# Substitutions in a nanobody against a nuclear transport factor 2 family protein

The target is a nuclear transport factor 2 family protein from Mesorhizobium sp.

Target sequence: MEAQVRKLFERYEQQLAGDADMDEVASAYACAFIAASPAGVMVGKNDDQLRQVMEQGYAHYRAIGMKEMRIRAVRVSPIDEHHCVAHVAWTSSYARKDRPDVTIDFDVHYLVQKLGGEPKIFGWVSGDEQEVLRKHGVV

Starting nanobody, numbered sequentially along the chain: EVQLVESGGGLVQAGGSLRLSCVASGITPFSIIMAWYRQPPGNERDWVATIFFWIELYADSVKGRFTVSRDNAKNTLYLQMNSLEPEDTATYYCWDYYNDIWGQGTLVTVSS

Predicted starting complex, target first:
Amino acid sequence: MEAQVRKLFERYEQQLAGDADMDEVASAYACAFIAASPAGVMVGKNDDQLRQVMEQGYAHYRAIGMKEMRIRAVRVSPIDEHHCVAHVAWTSSYARKDRPDVTIDFDVHYLVQKLGGEPKIFGWVSGDEQEVLRKHGVV
Amino acid sequence: EVQLVESGGGLVQAGGSLRLSCVASGITPFSIIMAWYRQPPGNERDWVATIFFWIELYADSVKGRFTVSRDNAKNTLYLQMNSLEPEDTATYYCWDYYNDIWGQGTLVTVSS
């Protein structure tokens, strides 16, 4: 399972590095998922409306200067034969017209299930990403 | 059962500001996608703003004047409307993506 989970996040990173294919990004997720952070708990569905909003969100971030998101490290904590937590350390970078790039490091802890097919993300825990972005003047 | 209740509408002069609230009730986590729409008198419902996690998306007609935000602890979606124009006169609705439900709307009237 660990090798397949590492491949999942390698493919996910590749999609976020260029012209993202939102079908490929969505394929990393289960049919439903929970996102938790200090700001609270939110729910989502892996459907066509999610894909449309993800495309708009990605286009927005590209327009404000987002260059790439890269993984620094992946650590896998097994729960059982079908479940793990993938601890992923991310770096994002933003280009600005008049100033040097800004880079932001953040961690996301993903709940991953593999039942017989490809592993799927069914939830995650993150820090307060909005607060971090605000501190760096991105938002 | 989840219900959405908008509030904060009213009459305001052009150039003024209003803050709309949309409170979600019931036992459910807040949706990753929430939105504001508006329906001008005699017209169709138009998209205004969407919040996707912390990502704010705006219709061109409101960019720079309106700000969408949320407080997940209070299950509340906000729309801060500044520099209001008569063309912003409409009934404003909030929309919950996950449950696919709408609020009853709150009327905003901007006079010249």

All structures and binding outcomes here are computed predictions, untested by experiment.

## P29->S

What happens when serine replaces the proline in the binder's CDR1?

Predicted affinity is essentially unchanged. P29 rests against target V41 and V43, while serine reaches only V43, so the V41 contact seems dispensable. The starting design remains the parent sequence, which is replaced only when a mutant improves on it.

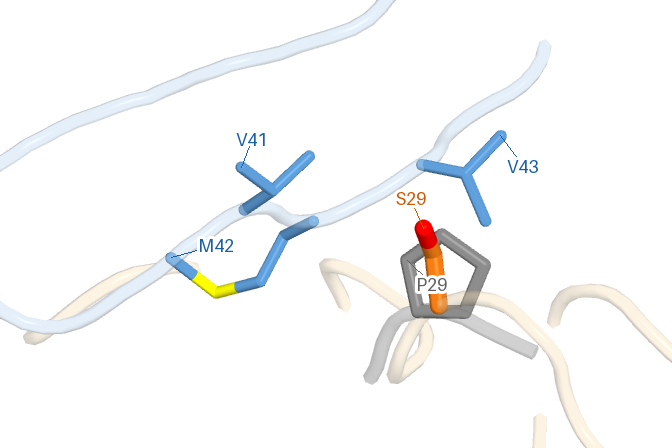
P29->S beside target V41, M42 and V43, with the old side chain gray, the new one orange and target residues blue. Here and below, any dashes link polar atoms that lie close in one sampled model; only those that persist from model to model count as bonds in the text.

## F52->I

Can isoleucine stand in for the binder's F52 in CDR2?

Computed binding goes down sharply, and F52 stays. Its ring lies against L50, V53 and M54 on a target helix, whereas the mutant cannot be placed reliably. A smaller, branched side chain probably covers this hydrophobic patch poorly.

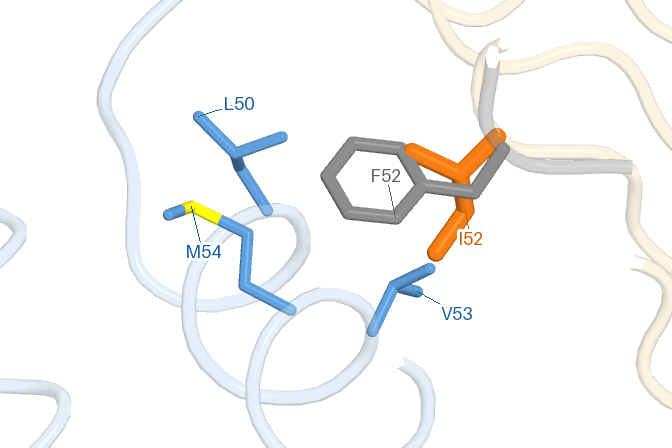
F52->I with target L50, V53 and M54.

## Y98->F

Does the hydroxyl of Y98 in the binder's CDR3 matter?

Its removal is predicted to be tolerated, with no gain to carry forward. Phenylalanine keeps the contacts with target V43, G44 and K45, along with the hydrogen bond from its own backbone to K45.

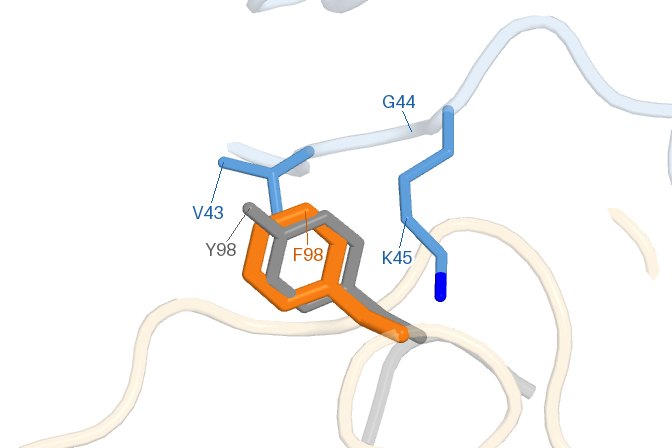
Y98->F with target V43, G44 and K45.

## Y98->S

What if the same tyrosine shrinks to serine?

This mutant is inferior by the score and is dropped. Serine still touches target K45 and keeps the backbone hydrogen bond, but loses target V43 and G44. Reduced coverage of that strand may be the cost, although the hydrogen bond from binder N72 to target A39 also disappears.

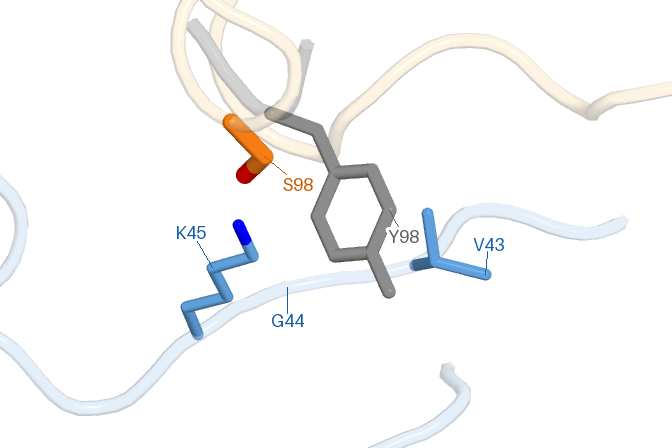
Y98->S with target V43, G44 and K45.

## I32->Q

How does a polar glutamine fare in place of the binder's I32 in CDR1?

It is predicted to be severely damaging, so I32 is retained. Isoleucine nestles among target F33, M42, V43 and G44, and its backbone hydrogen-bonds to that of V43. The mutant yields no dependable complex, plausibly because burying an amide among nonpolar side chains is costly.

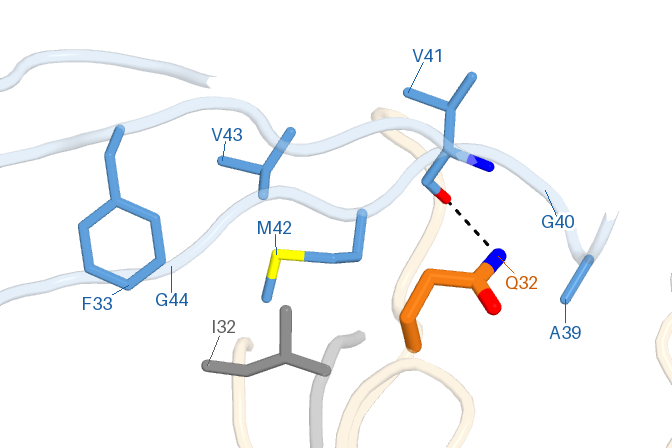
I32->Q with target F33 and the stretch from A39 to G44.

## Y98->Q

And how does glutamine fare at binder position 98?

Computed binding holds level, and the parent sequence stands. Glutamine loses target V43 but keeps G44, K45 and the backbone hydrogen bond, adding hydrogen bonds to target D47 and the K45 backbone. These polar interactions may make up for the missing ring.

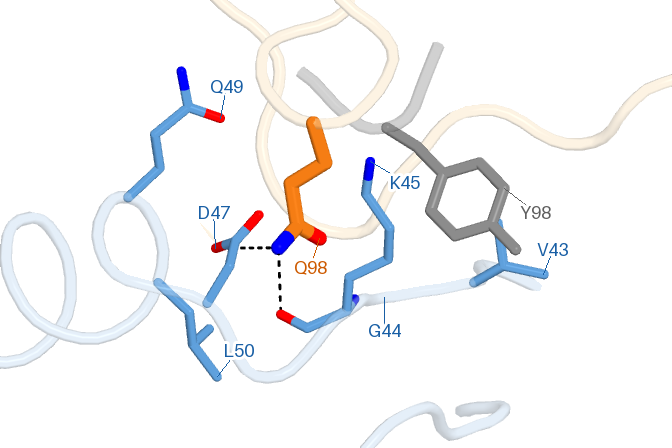
Y98->Q with target V43, G44, K45 and D47.

## P29->I

Does a branched hydrophobic residue at binder position 29 make a difference?

The mutant is equivalent by the score and is not adopted. Isoleucine adds target M42 to proline's contacts with V41 and V43. With serine also neutral, this position appears fairly indifferent to how much of the strand it touches.

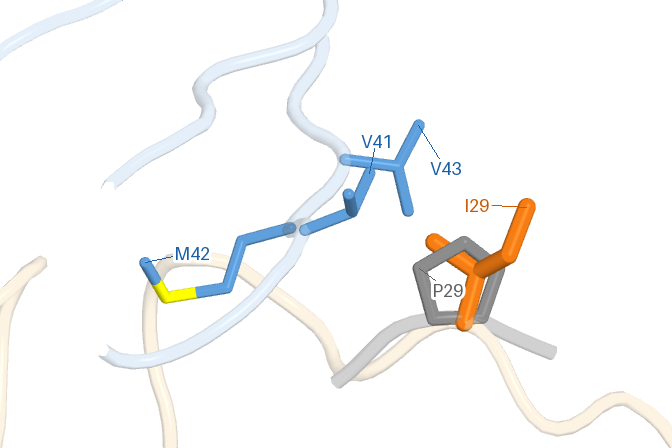
P29->I with target V41, M42 and V43.

## I33->V

What comes of trimming the binder's I33, in CDR1, to valine?

The substitution is predicted to be tolerated, leaving the parent sequence as it is. Isoleucine meets target L50 and V53, and the shorter valine meets only V53. Reaching L50 from here seems to add little.

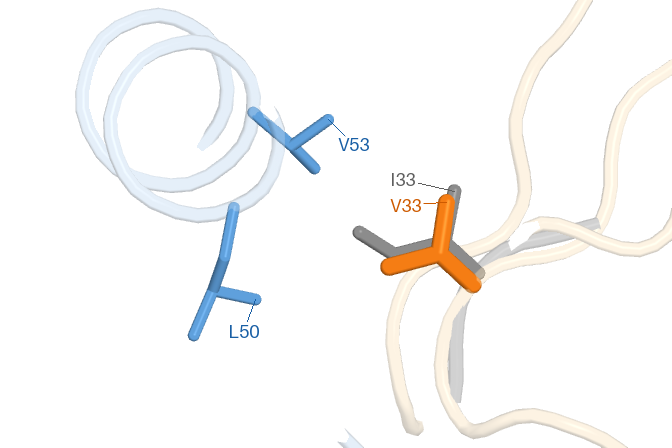
I33->V with target L50 and V53.

## L57->A

Is alanine enough in place of L57 in the binder's CDR2?

Predicted affinity decreases steeply, so leucine stays. L57 leans on target Q56, and the mutant has no trustworthy binding arrangement. That modest contact does not explain so large a loss, though leucine might also support the shape of CDR2.

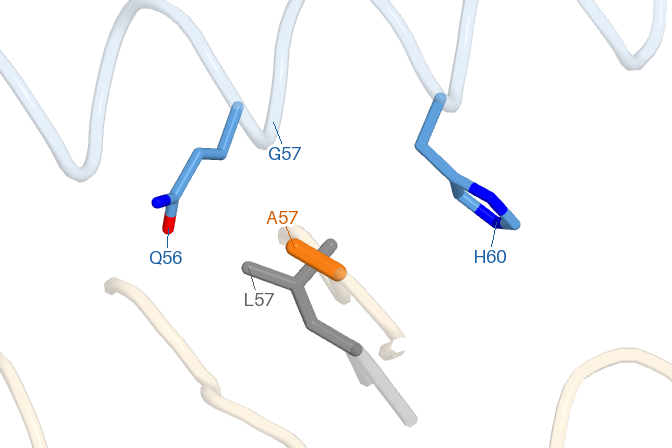
L57->A with target Q56, G57 and H60.

## I33->Y

What does a large aromatic side chain do at binder position 33?

It is expected to reduce affinity and is not kept. Tyrosine touches target V53 and loses L50. Valine loses that contact without penalty, so the likelier cause is tyrosine's bulk or polarity next to the helix.

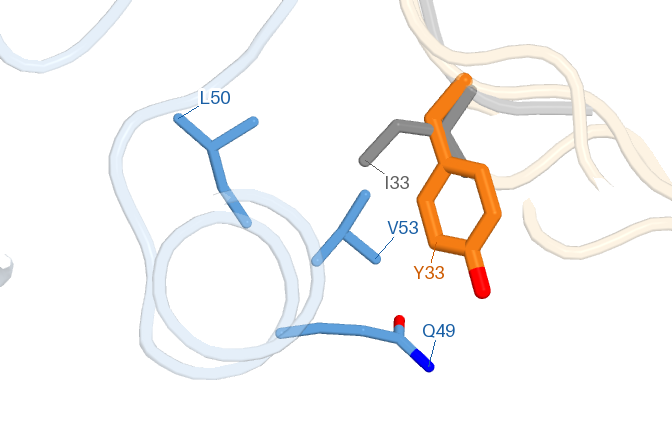
I33->Y with target Q49, L50 and V53.

## Y97->F

Can Y97 in the binder's CDR3 do without its hydroxyl?

The mutant is far inferior by the score, and Y97 remains. Tyrosine hydrogen-bonds to target D47 and the K45 backbone while lying against D47 and Q49. Phenylalanine's side chain cannot form those bonds, which may be why no reliable complex emerges.

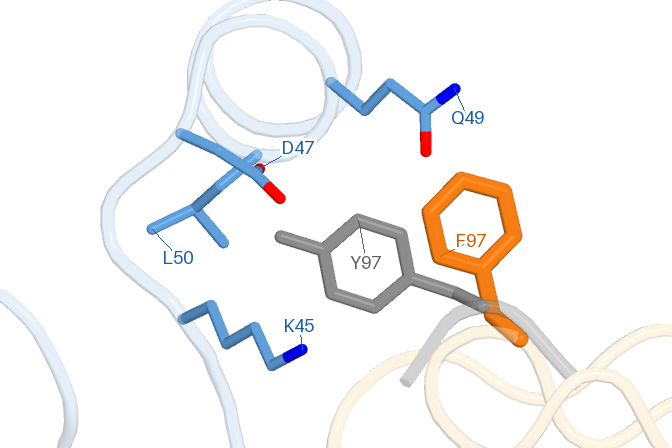
Y97->F with target K45, D47, Q49 and L50.

## Y98->R

How does arginine suit binder position 98?

Computed binding goes down a long way, and the mutant is discarded. Tyrosine lies along target V43, G44 and K45, but with arginine the binder's placement is uncertain. A positive charge close to target K45 is a plausible cause.

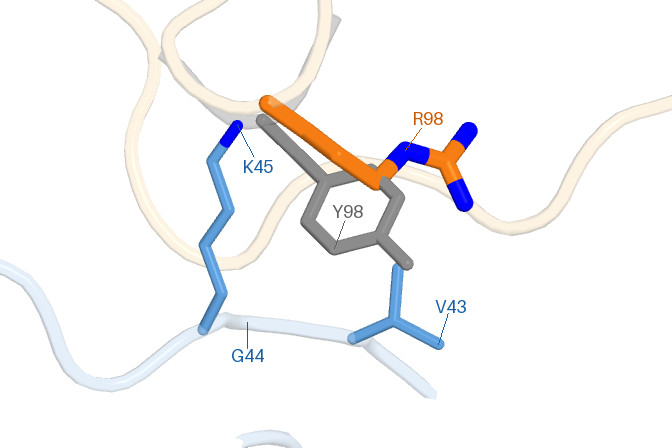
Y98->R with target V43, G44 and K45.

## W54->F

What follows when the binder's W54, in CDR2, becomes a smaller aromatic residue?

Predicted affinity increases, and this mutant becomes the parent sequence. Phenylalanine touches target E129, Q130 and L133 just as tryptophan does. Binder I32 trades target G44 for W124, but that also happens in neutral mutants. The contacts leave the gain unexplained, although the smaller ring may fit more comfortably.

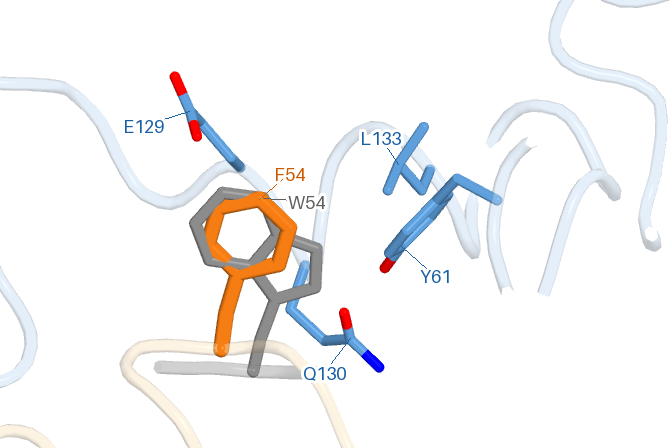
W54->F with target Y61, E129, Q130 and L133.

## I55->L

Does it matter if the neighboring binder residue, I55, becomes its isomer leucine?

The substitution is predicted to be advantageous and joins W54->F in the parent sequence. Before the change, I55 touches only target Y61, while leucine reaches G57, H60 and Y61. Binder F53 and F54 also gain target S37, and F54 exchanges target E129 for A39. Moving the branch point outward may let the loop settle more closely.

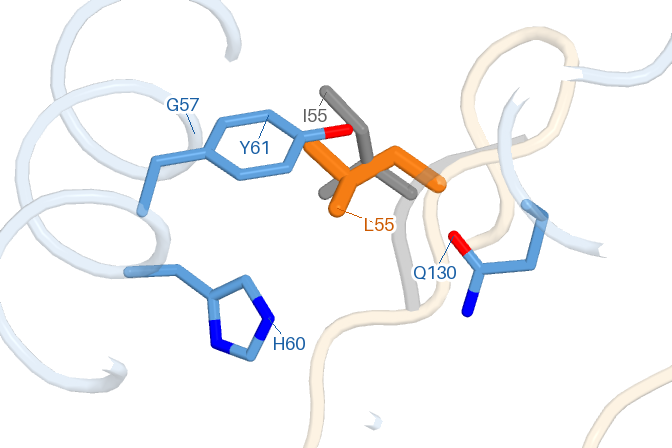
I55->L with target G57, H60, Y61 and Q130.

## Y97->K

Can lysine take over from the binder's Y97?

Predicted affinity stays about the same, so the parent sequence keeps tyrosine. Lysine gives up the hydrogen bond to the target's K45 backbone, but forms a salt bridge with D47 and still touches Q49. Together with Y97->F, this suggests that a polar partner for target D47 matters more than the ring.

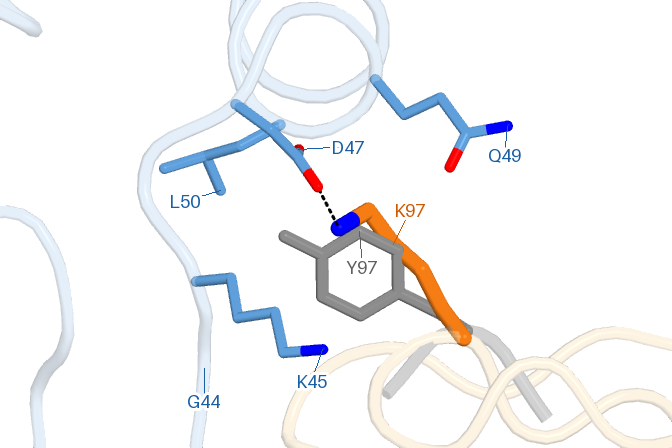
Y97->K with target K45, D47 and Q49.

## F52->V

What is the effect of valine at binder position 52?

It is expected to reduce affinity greatly and is set aside. Phenylalanine spans target L50, V53 and M54, whereas the mutant finds no convincing placement. As with isoleucine, hydrophobic character alone seems insufficient without the ring's size or flat shape.

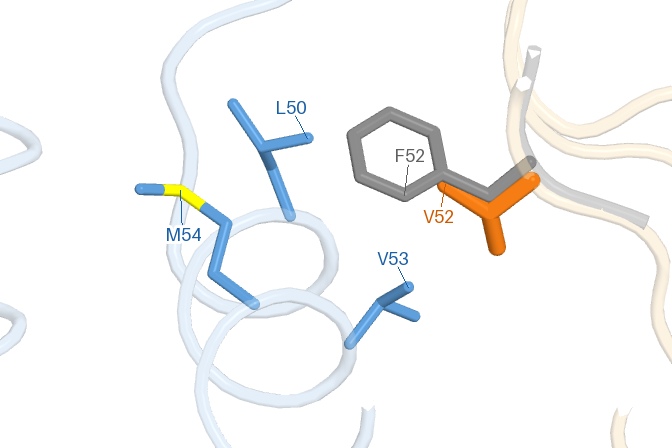
F52->V with target L50, V53 and M54.

## F30->D

What if an acidic aspartate replaces F30 in the binder's CDR1?

Computed binding goes up, and D30 enters the parent sequence. Both residues touch target M42 and share a main-chain hydrogen bond with target V43. Elsewhere, binder L57 gains target G57, and binder N72 loses its hydrogen bond to target A39. The ring appears unnecessary, but these contacts offer no clear reason for the improvement.

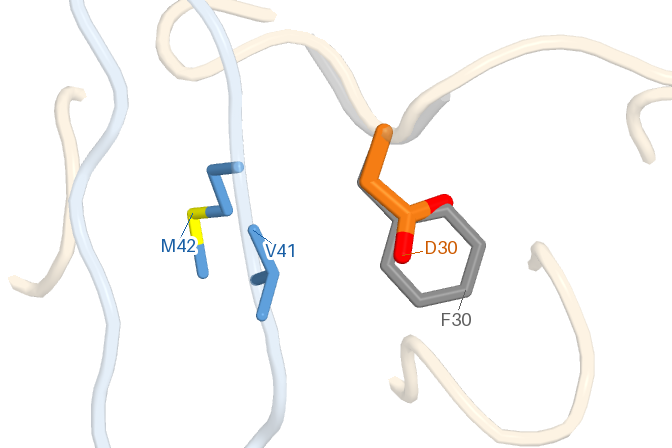
F30->D with target V41 and M42.

## Y98->K

How does the binder respond to lysine at position 98?

The substitution is predicted to be highly damaging and is rejected. Lysine keeps none of tyrosine's hold on target V43, G44 and K45. The binder shifts, with its P29 and D30 leaving the target strand and its W47 and T50 meeting target Q56. As with arginine, repulsion from target K45 may be responsible.

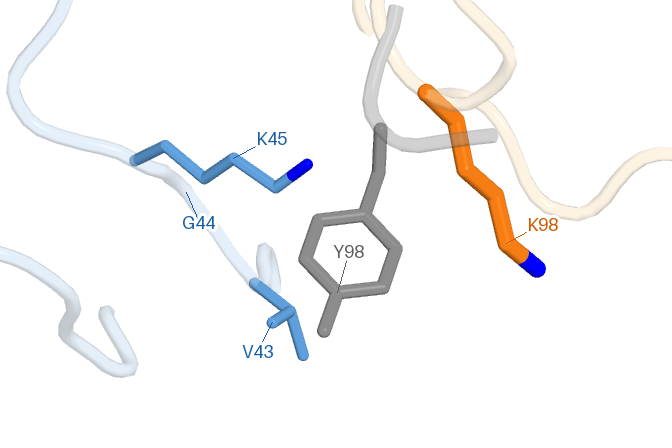
Y98->K with target V43, G44 and K45.

## F30->D, W54->F and I55->L together

Which design comes out best?

The nanobody carrying these three substitutions is far superior to the starting design by the score, and its interface is predicted with confidence.

Final sequence: EVQLVESGGGLVQAGGSLRLSCVASGITPDSIIMAWYRQPPGNERDWVATIFFFLELYADSVKGRFTVSRDNAKNTLYLQMNSLEPEDTATYYCWDYYNDIWGQGTLVTVSS

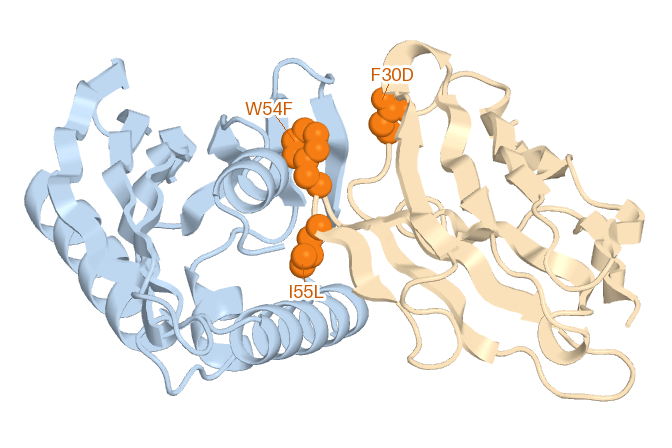
The final complex, with the target pale blue, the binder pale orange and the side chains from F30->D, W54->F and I55->L as orange spheres.

What does this target want from a binder?

The predictions favor a hydrophobic center, with binder I32 against target F33, M42, V43 and W124, and an aromatic F52 over target L50, V53 and M54. Beside it, they favor leucines at binder positions 55 and 57, along the target helix from Q56 to Y61, and phenylalanine over tryptophan at 54. The backbones of binder positions 30 and 32 hydrogen-bond to target V43, and aspartate is preferred to phenylalanine at 30.

In CDR3, the predictions favor a side chain at 97 that can bond to target D47, either tyrosine or lysine. Position 98 suits a sizable uncharged residue such as tyrosine, phenylalanine or glutamine. In CDR1, position 29 accepts proline, serine or isoleucine, and 33 accepts isoleucine or valine.

For predicted affinity, the binder changes to avoid are glutamine at 32, bulky tyrosine at 33, smaller branched residues at 52, alanine at 57, loss of the polar tip at 97, and serine or a positive charge at 98.